# Side-chain replacements in a minibinder against an acyl carrier protein

The target is an acyl carrier protein from Thermodesulfobacteriota.

Target sequence: MGTLQNIFNNSLDEWVIMENKIKALFADVLQISSDQINDRSTPYTIEAWDSLNHLNLIASFEEEFSIDIDPEEIPLMMVSYLQFKTYILNKLG

Starting binder sequence: NRKILERILFRLFVFLVSNFINRLRRRRLKLDDDDDDDDVAELLLKRIFSNPKVKKKLFKWVRRVYGDLDDDEDEEEAIISGILKGFREAVKQQ

Structure prediction before any mutation:
């Protein structure tokens, strides 16, 4: 096992850890179980994911990850959990 | 720049209010006629201002558009009323 394979595997582990952190915070803000959340989840499938809780999600993620979410992206982040997660991951880099 | 950010904020508020109204209509328990649209928008804003984190974020965006604001209740209320008017007009066009 070479150094390049170890770097690749460590990057994958960090990505999975970050995805789990995002899902856990998302679930905590909405006061739901993490197993109710998947990439196809939407405000239609998650009852708690309404406009007020979406703004609470935005504020909570900005505080937790020390990021500034662009207001123009906020509606797009409510399309699905995949879109929400993808935006957060892209912002973190 | 101020005009662009102001337009983005109004589009955001239109989205949030429309989404809120649509959710109440799907539940079928609290909507009757179009005369409830103003009451629903007011309810959403009351809930927004009851959440300190959300309220703080809203005013951060408002301050970017309108500059420094005093925490004077009258100035805050005047700005909120203007945003509400924009909301109500935009929602009526949906």
């Amino acid at each position: 096992m070479g150094t390049l394979q170890n770097i690749f595997n460590n990057s994958l582990d960090e990505w999975v850890i970050m995805e789990n952190k995002i899902k856990a915070l998302f679930a905590d803000v909405l006061q739901i179980s993490s197993d109710q959340i998947n990439d196809r989840s939407t405000p239609y499938t998650i009852e708690a994911w309404d406009s007020l809780n979406h703004l609470n999600l935005i504020a909570s993620f900005e505080e937790e990850f020390s990021i500034d979410i662009d207001p123009e992206e906020i509606p797009l982040m409510m399309v699905s959990y995949l879109q929400f997660k993808t935006y957060i991951l892209n912002k973190l880099g | 720049n101020r005009k662009i950010l102001e337009r983005i904020l109004f589009r955001l508020f239109v989205f949030l209010v429309s989404n809120f109204i649509n959710r109440l209509r799907r539940r079928r328990l609290k909507l009757d006629d179009d005369d409830d649209d103003d009451d629903v928008a007011e309810l959403l804003l009351k809930r927004i201002f009851s959440n300190p984190k959300v309220k703080k974020k809203l005013f951060k965006w408002v301050r970017r558009v309108y500059g420094d604001l005093d925490d004077d209740e009258d100035e805050e209320e005047a700005i909120i009323s203007g945003i509400l008017k924009g909301f109500r007009e935009a929602v009526k066009q949906q």

All structures and binding outcomes described here come from computed models of the complex, not from measurement.

## F15→Y + K53→L

The first mutant adds a hydroxyl to F15 in binder helix 1 and removes the charge of K53 in helix 3. Neither has assignable contacts, because the starting design, which serves as the reference, cannot be placed reliably on the target. Under these replacements, predicted affinity moves downward. The mutant's placement is also uncertain, so contacts offer no explanation.

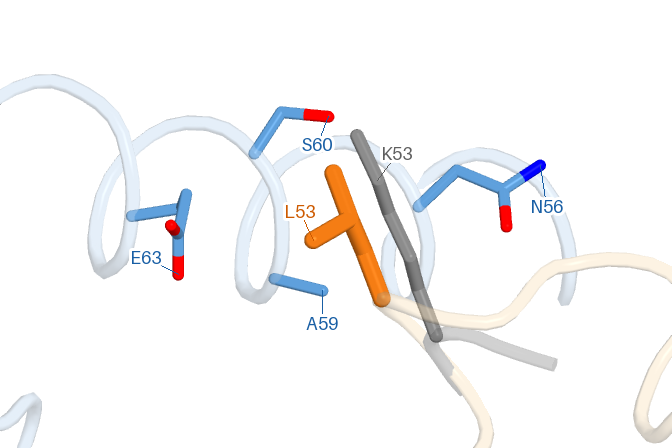
K53→L near target N56, A59, S60 and E63, with the old side chain gray, the new one orange and target residues blue. Each close-up shows one of several predicted models, with close polar atoms joined by dashes; a bond that most other predictions lack is treated as absent in the text.

## R23→N + V54→E

Binder R23 in helix 1 loses its charge and V54 in helix 3 gains one; neither has known partners. The computed result is a setback, again without a dependable binding mode. Both replacements make the binder more negative, which may suit this acidic target poorly.

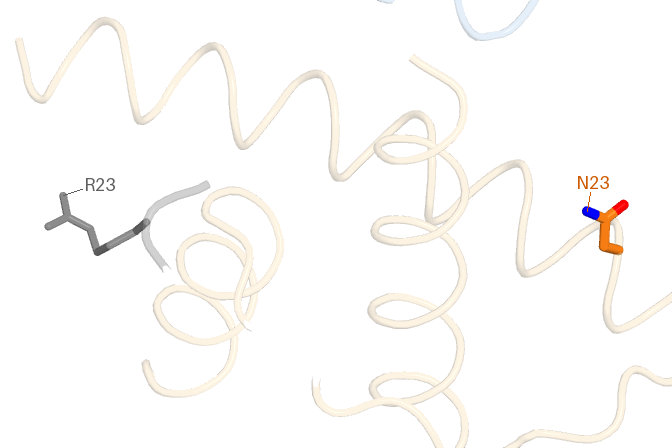
R23→N, with the old binder laid onto the new pose and no target residue close enough to draw.

## R47→M + I48→F

These neighbours in binder helix 2, whose contacts are undefined, become a flexible and an aromatic hydrophobic residue. With them in place, the binder is predicted to bind worse. The added nonpolar surface yields no settled interface.

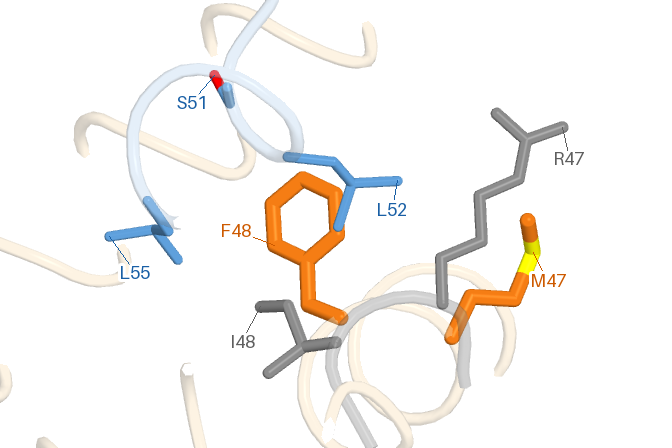
R47→M and I48→F with target S51, L52 and L55.

## L9→E + L44→D

Leucines in binder helices 1 and 2, neither with established partners, become acids. Modelled affinity falls and the docking stays unresolved. Trading hydrophobic side chains for negative charges could disturb either the fold or its approach to the target.

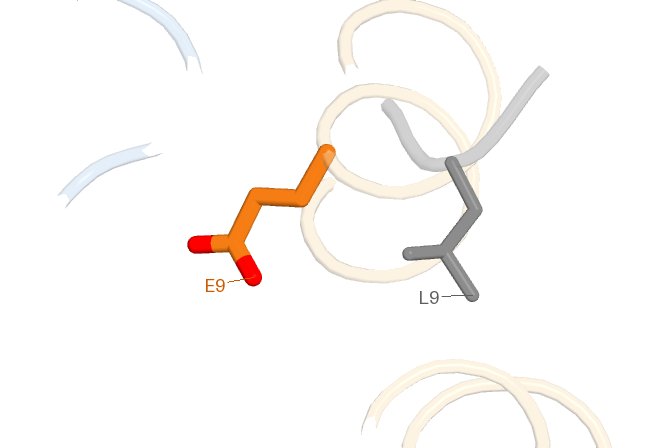
L9→E, with the old binder laid onto the new pose and no target residue within drawing range.

## N19→L + K60→L

Leucine replaces polar residues in binder helices 1 and 3, whose contacts are likewise unknown. The prediction amounts to a setback. With no trustworthy arrangement of the two chains, the cause remains open.

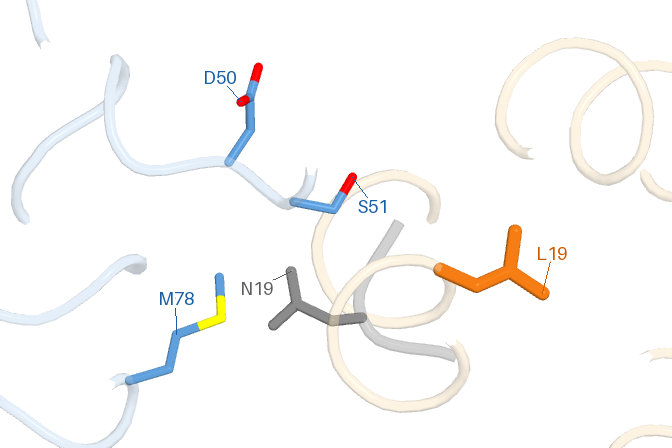
N19→L beside target D50, S51 and M78.

## V54→E + R64→P

This mutant puts an acid and a proline into binder helix 3, at sites with no defined partners. It is expected to bind less well, and its position remains uncertain. Proline lacks the backbone hydrogen that a helix needs, although its effect cannot be separated from that of the glutamate.

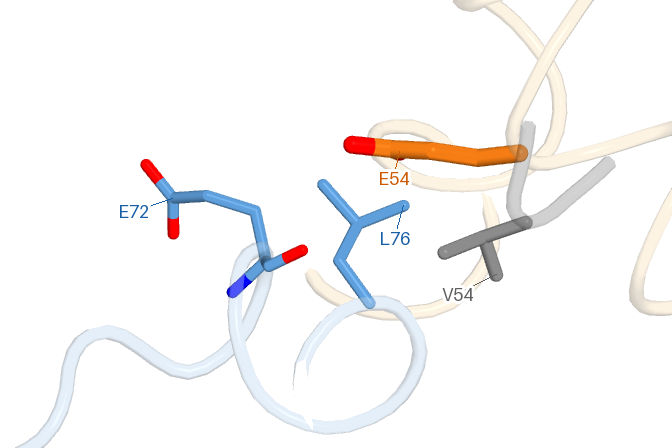
V54→E near target E72 and L76, with the old binder laid onto the new pose.

## L16→F + K53→F

Phenylalanines enter binder helices 1 and 3, replacing residues without assignable contacts. Computed affinity moves downward. Neither ring produces a credible docking, so no particular clash can be blamed.

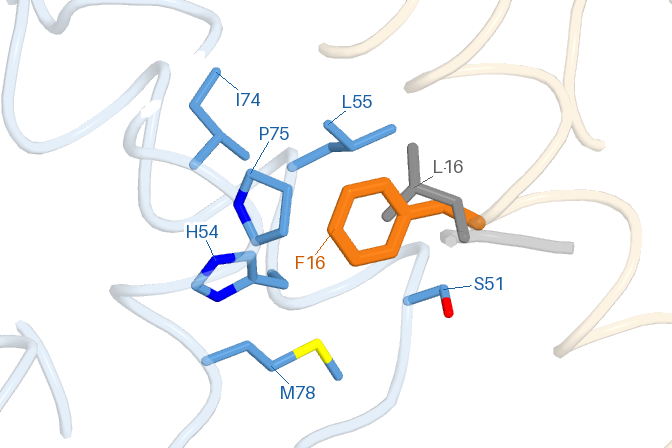
L16→F among target S51, H54, L55, I74, P75 and M78.

## N51→Y

Binder N51, in the loop between helices 2 and 3, has no established partner and becomes a bulky aromatic. The modelled outcome is a setback. The loss belongs to tyrosine alone, but the unresolved complex does not reveal why.

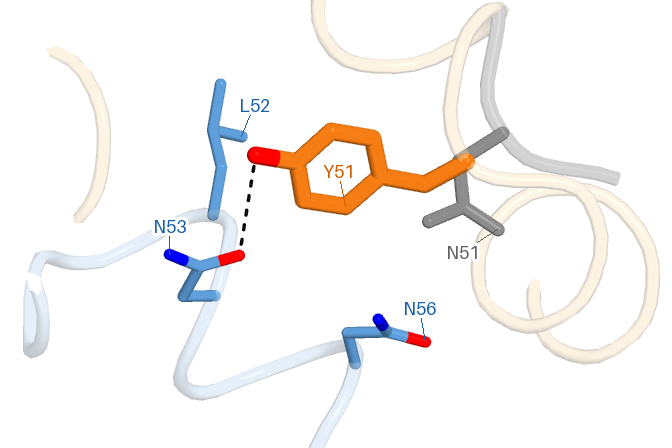
N51→Y near target L52, N53 and N56.

## I8→N + K53→Y

Binder helix 1 loses a hydrophobic side chain and helix 3 exchanges a lysine for a ring, both at sites of unknown contact. The mutant is predicted to bind worse and is still not reliably placed. All three mutants lacking K53 fall behind, but each carries a second replacement.

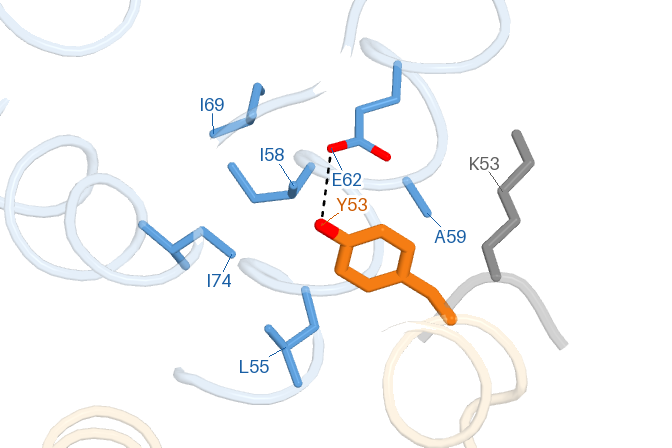
K53→Y near target L55, I58, A59, E62, I69 and I74, with the old binder laid onto the new pose.

## E77→K

This replacement reverses the charge of binder E77, which ends an acidic run in helix 4 and has no known partner. Predicted affinity moves upward, and the mutant becomes the reference. The complex now has a defined arrangement, yet K77 makes no lasting contact with the target. The benefit is probably indirect, through reduced repulsion from the acidic target or a steadier binder fold.

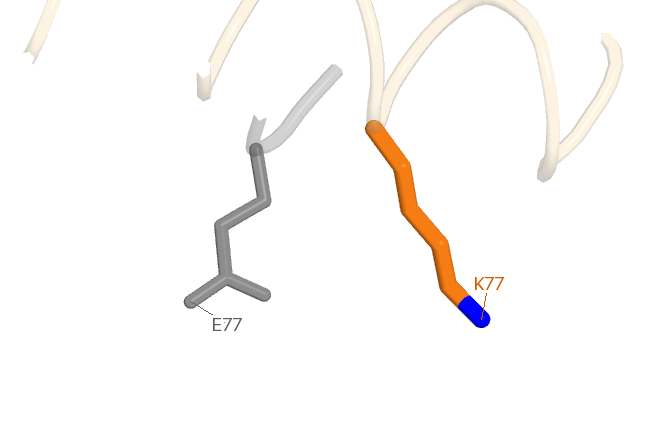
E77→K, with no target residue close enough to draw.

## V54→Y + W61→M

In binder helix 3, V54 rests against target L55 and N56, while W61 covers target L55, P71 and I74. Replacing both is a large predicted setback, and the defined binding mode disappears. Tyrosine may crowd a site fitted to valine, or methionine may fail to cover the hydrophobic patch beneath the tryptophan.

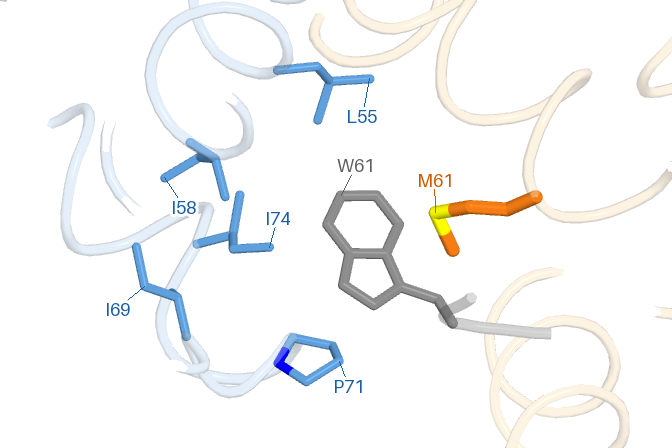
W61→M with target L55, I58, I69, P71 and I74, the mutant laid onto the earlier design's pose.

## R64→Q

Binder R64, in helix 3, forms a salt bridge with target D68. With glutamine there, the binder is expected to bind about the same, and the reference stands.

Q64 has no persistent partner, and binder F15 leaves target H54. However, binder L16 gains a backbone hydrogen bond to target S51, binder L44 meets target L52, and binder N51 hydrogen-bonds to target N56. These gains may offset the loss, or the bridge may simply contribute little.

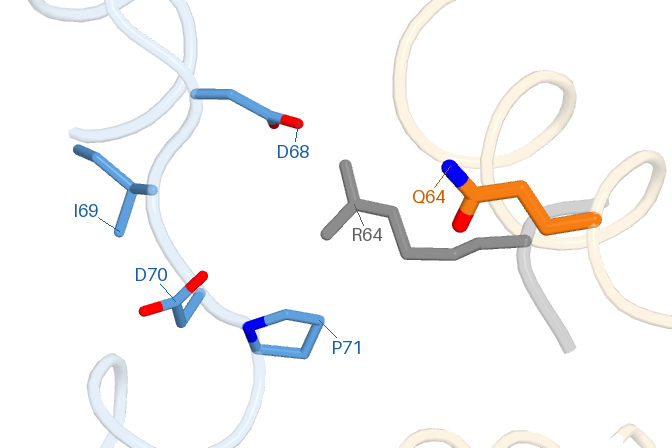
R64→Q beside target D68, I69, D70 and P71.

## R11→S + F15→N

In binder helix 1, R11 has no stable contact, whereas F15 lies against target H54, P75 and M78. When both become small polar residues, modelled affinity drops sharply and the docking becomes unreliable. Loss of the ring from a largely nonpolar site is the likelier cause, though the lost charge and weaker helix propensity could also matter.

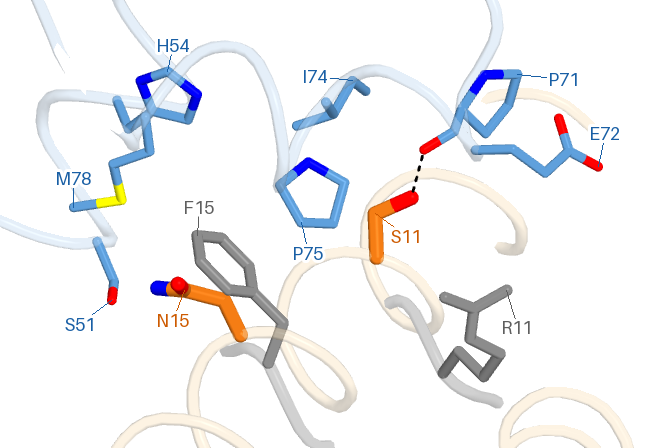
R11→S and F15→N with target S51, H54, P71, E72, I74, P75 and M78.

## K57→L

Binder K57, in helix 3, lies along target E62 and forms salt bridges with it and with target D68. Leucine brings a large computed improvement, and this mutant becomes the reference.

L57 gives up both bridges and settles against target I58 and A59. Binder L9 now reaches target P71, and binder L16 gains a backbone hydrogen bond to target S51. Binder N19 shifts its packing from target S51 to M78, while binder F15 loses target H54. Leucine probably buries nonpolar surface that lysine leaves unused, which can be worth more than salt bridges competing with water.

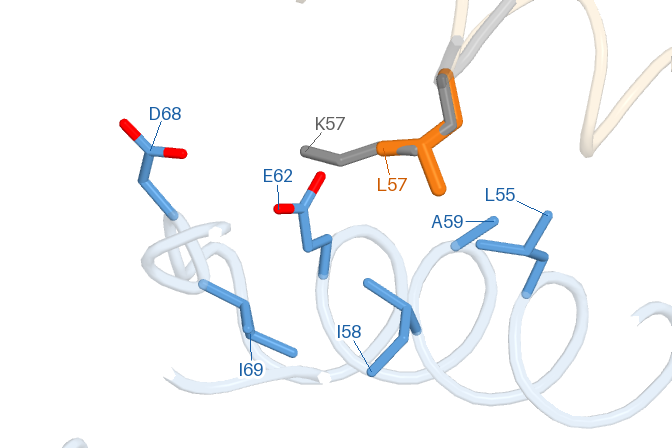
K57→L among target L55, I58, A59, E62, D68 and I69.

## L12→K + V54→A

Binder L12 in helix 1 touches target I74 and P75, and binder V54 in helix 3 touches target L55 and N56. With lysine and alanine in their places, binding is predicted to be far worse, and no dependable arrangement survives. Lysine would bring charge onto a hydrophobic patch and alanine would leave a gap; either could be responsible.

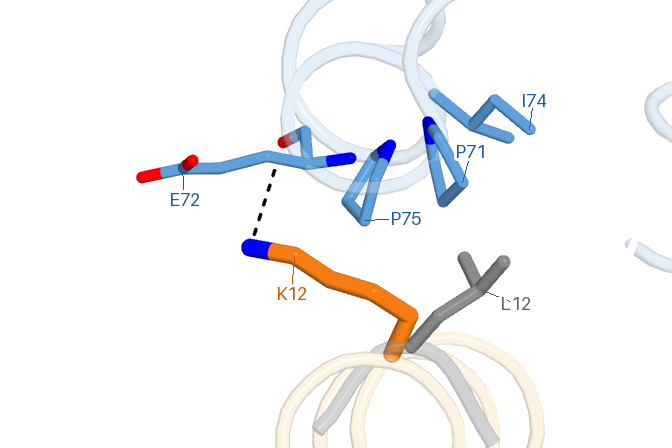
L12→K beside target P71, E72, I74 and P75.

## N19→Q + N51→H

Binder N19 in helix 1 hydrogen-bonds to target S51 and touches target M78, while the binder's loop residue N51 hydrogen-bonds to target N56. Under the two replacements, predicted affinity rises, and both enter the reference.

Q19 keeps target M78 but loses the hydrogen bond, and H51 retains the bond to target N56. These contacts do not explain the gain, although histidine may offer a broader surface while preserving the polar pairing.

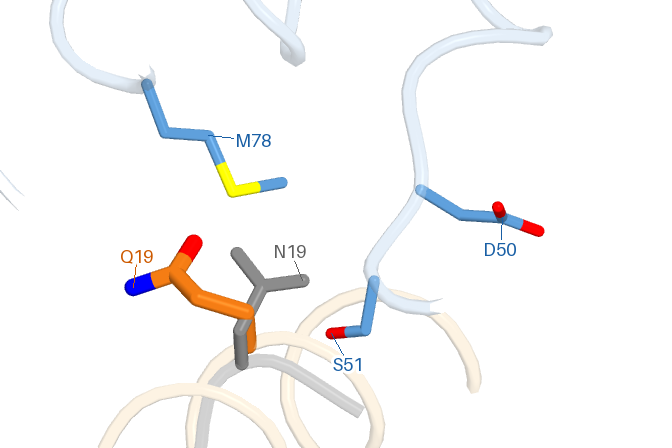
N19→Q near target D50, S51 and M78.

## Q19→N + K56→R

Binder Q19, which touches target M78, reverts to asparagine, and K56, without a regular partner in helix 3, becomes arginine. The modelled change is neutral, so the reference is kept.

N19 recovers its hydrogen bond to target S51 and still touches M78. R56 finds no partner, and binder R26 loses a hydrogen bond to the backbone of target P43. Either amide seems acceptable at position 19. This points toward H51 as the source of the preceding gain, though K56→R prevents a clean comparison.

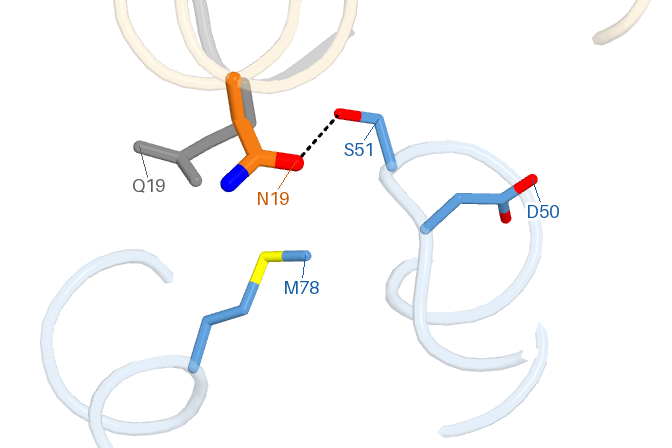
Q19→N near target D50, S51 and M78.

## R23→T + R28→G

Binder R23 in helix 1 hydrogen-bonds to the backbone of target P43, E47 and W49 and touches target D50. Binder R28, in the following loop, has no lasting contact. With threonine and glycine in place, the binder is expected to bind better and becomes the reference.

T23 keeps only the contact with target D50, and G28 makes none. Binder R27 trades its salt bridge with target E47 for one with D50 and a hydrogen bond to the E47 backbone, while binder K53 gains target S60. Threonine may make room for R27, or glycine may relax the loop. The earlier loss with R23→N + V54→E cautions against assuming that shortening R23 is sufficient.

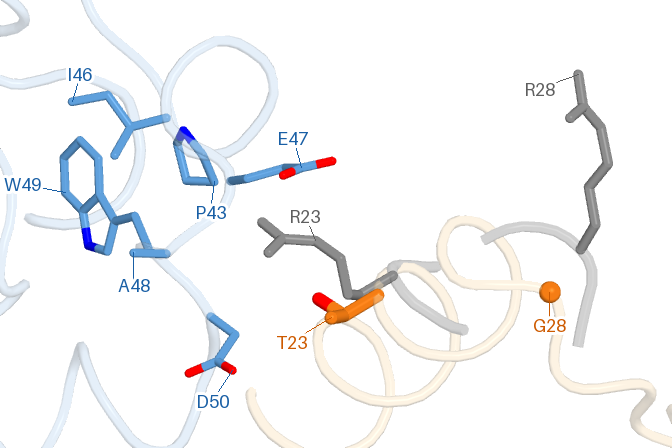
R23→T and R28→G with target P43, I46, E47, A48, W49 and D50.

## D32→P

Binder D32 lies in the loop after helix 1 and has no steady partner on the target. With proline there, computed affinity moves downward, and the reference is unchanged.

P32 also makes no contact. Binder L57 gains target L55, but binder L9 loses target P71, and binder L16 loses both its packing and its backbone hydrogen bond with target S51. A stiffer loop may shift helix 1 on the target.

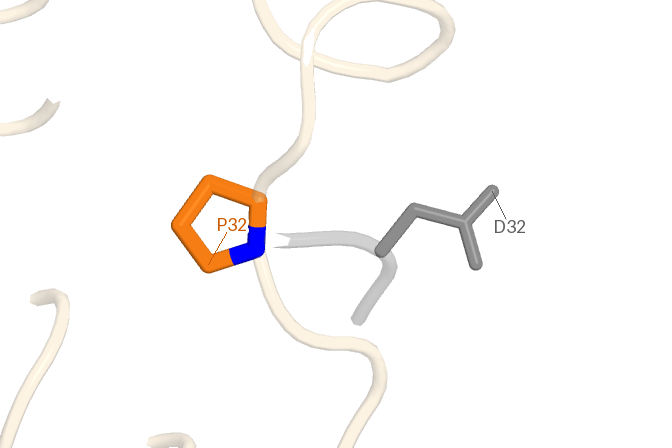
D32→P, with the old binder laid onto the new pose and no target residue near enough to draw.

## The resulting design

The best design carries N19→Q + R23→T + R28→G + N51→H + K57→L + E77→K. It is predicted to bind far better than the starting design, through a confidently modelled interface.

Final binder sequence: NRKILERILFRLFVFLVSQFINTLRRRGLKLDDDDDDDDVAELLLKRIFSHPKVKKLLFKWVRRVYGDLDDDEDEEKAIISGILKGFREAVKQQ

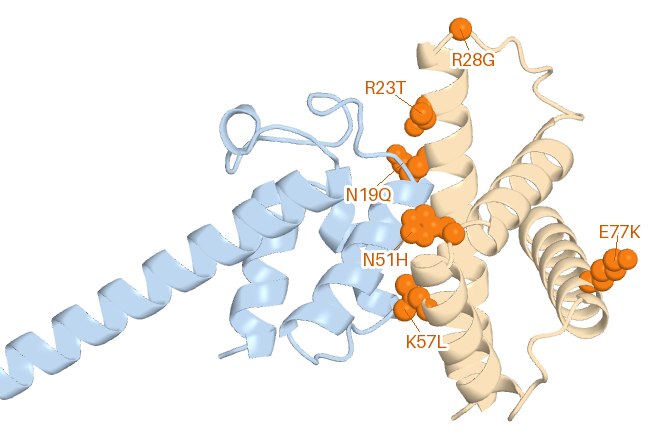
The whole final complex, with the target pale blue, the binder pale orange and side chains that differ from the start as orange spheres.

## What the predictions favor against this target

The predictions favor hydrophobic cover over the target's helical surface at L55, I58, A59, P71, I74, P75 and M78. Binder helix 1 supplies the aliphatic I8, L9, L12 and L16 and the aromatic F15, helix 2 adds I48, and helix 3 contributes a compact V54, an aliphatic L57 and a broad W61. Leucine at 57 has the strongest individual support, whereas evidence for L12, F15, V54 and W61 comes from paired replacements.

Around this core, the models favor a hydrogen-bonding side chain such as histidine at binder position 51, facing target N56, and accept either amide at 19. Basic residues meet the target's acidic rim: binder R27 pairs with target D50, K53 with E63, K60 with E62 and D68, and R64 with D68, although that last bridge appears dispensable. Away from the interface, lysine is preferred to glutamate at binder position 77, and T23 with G28 to the original arginines.

The predictions argue against making the core polar or charged, markedly resizing V54, placing proline at binder position 32, and keeping a salt bridge at 57 where a leucine can reach nonpolar surface instead.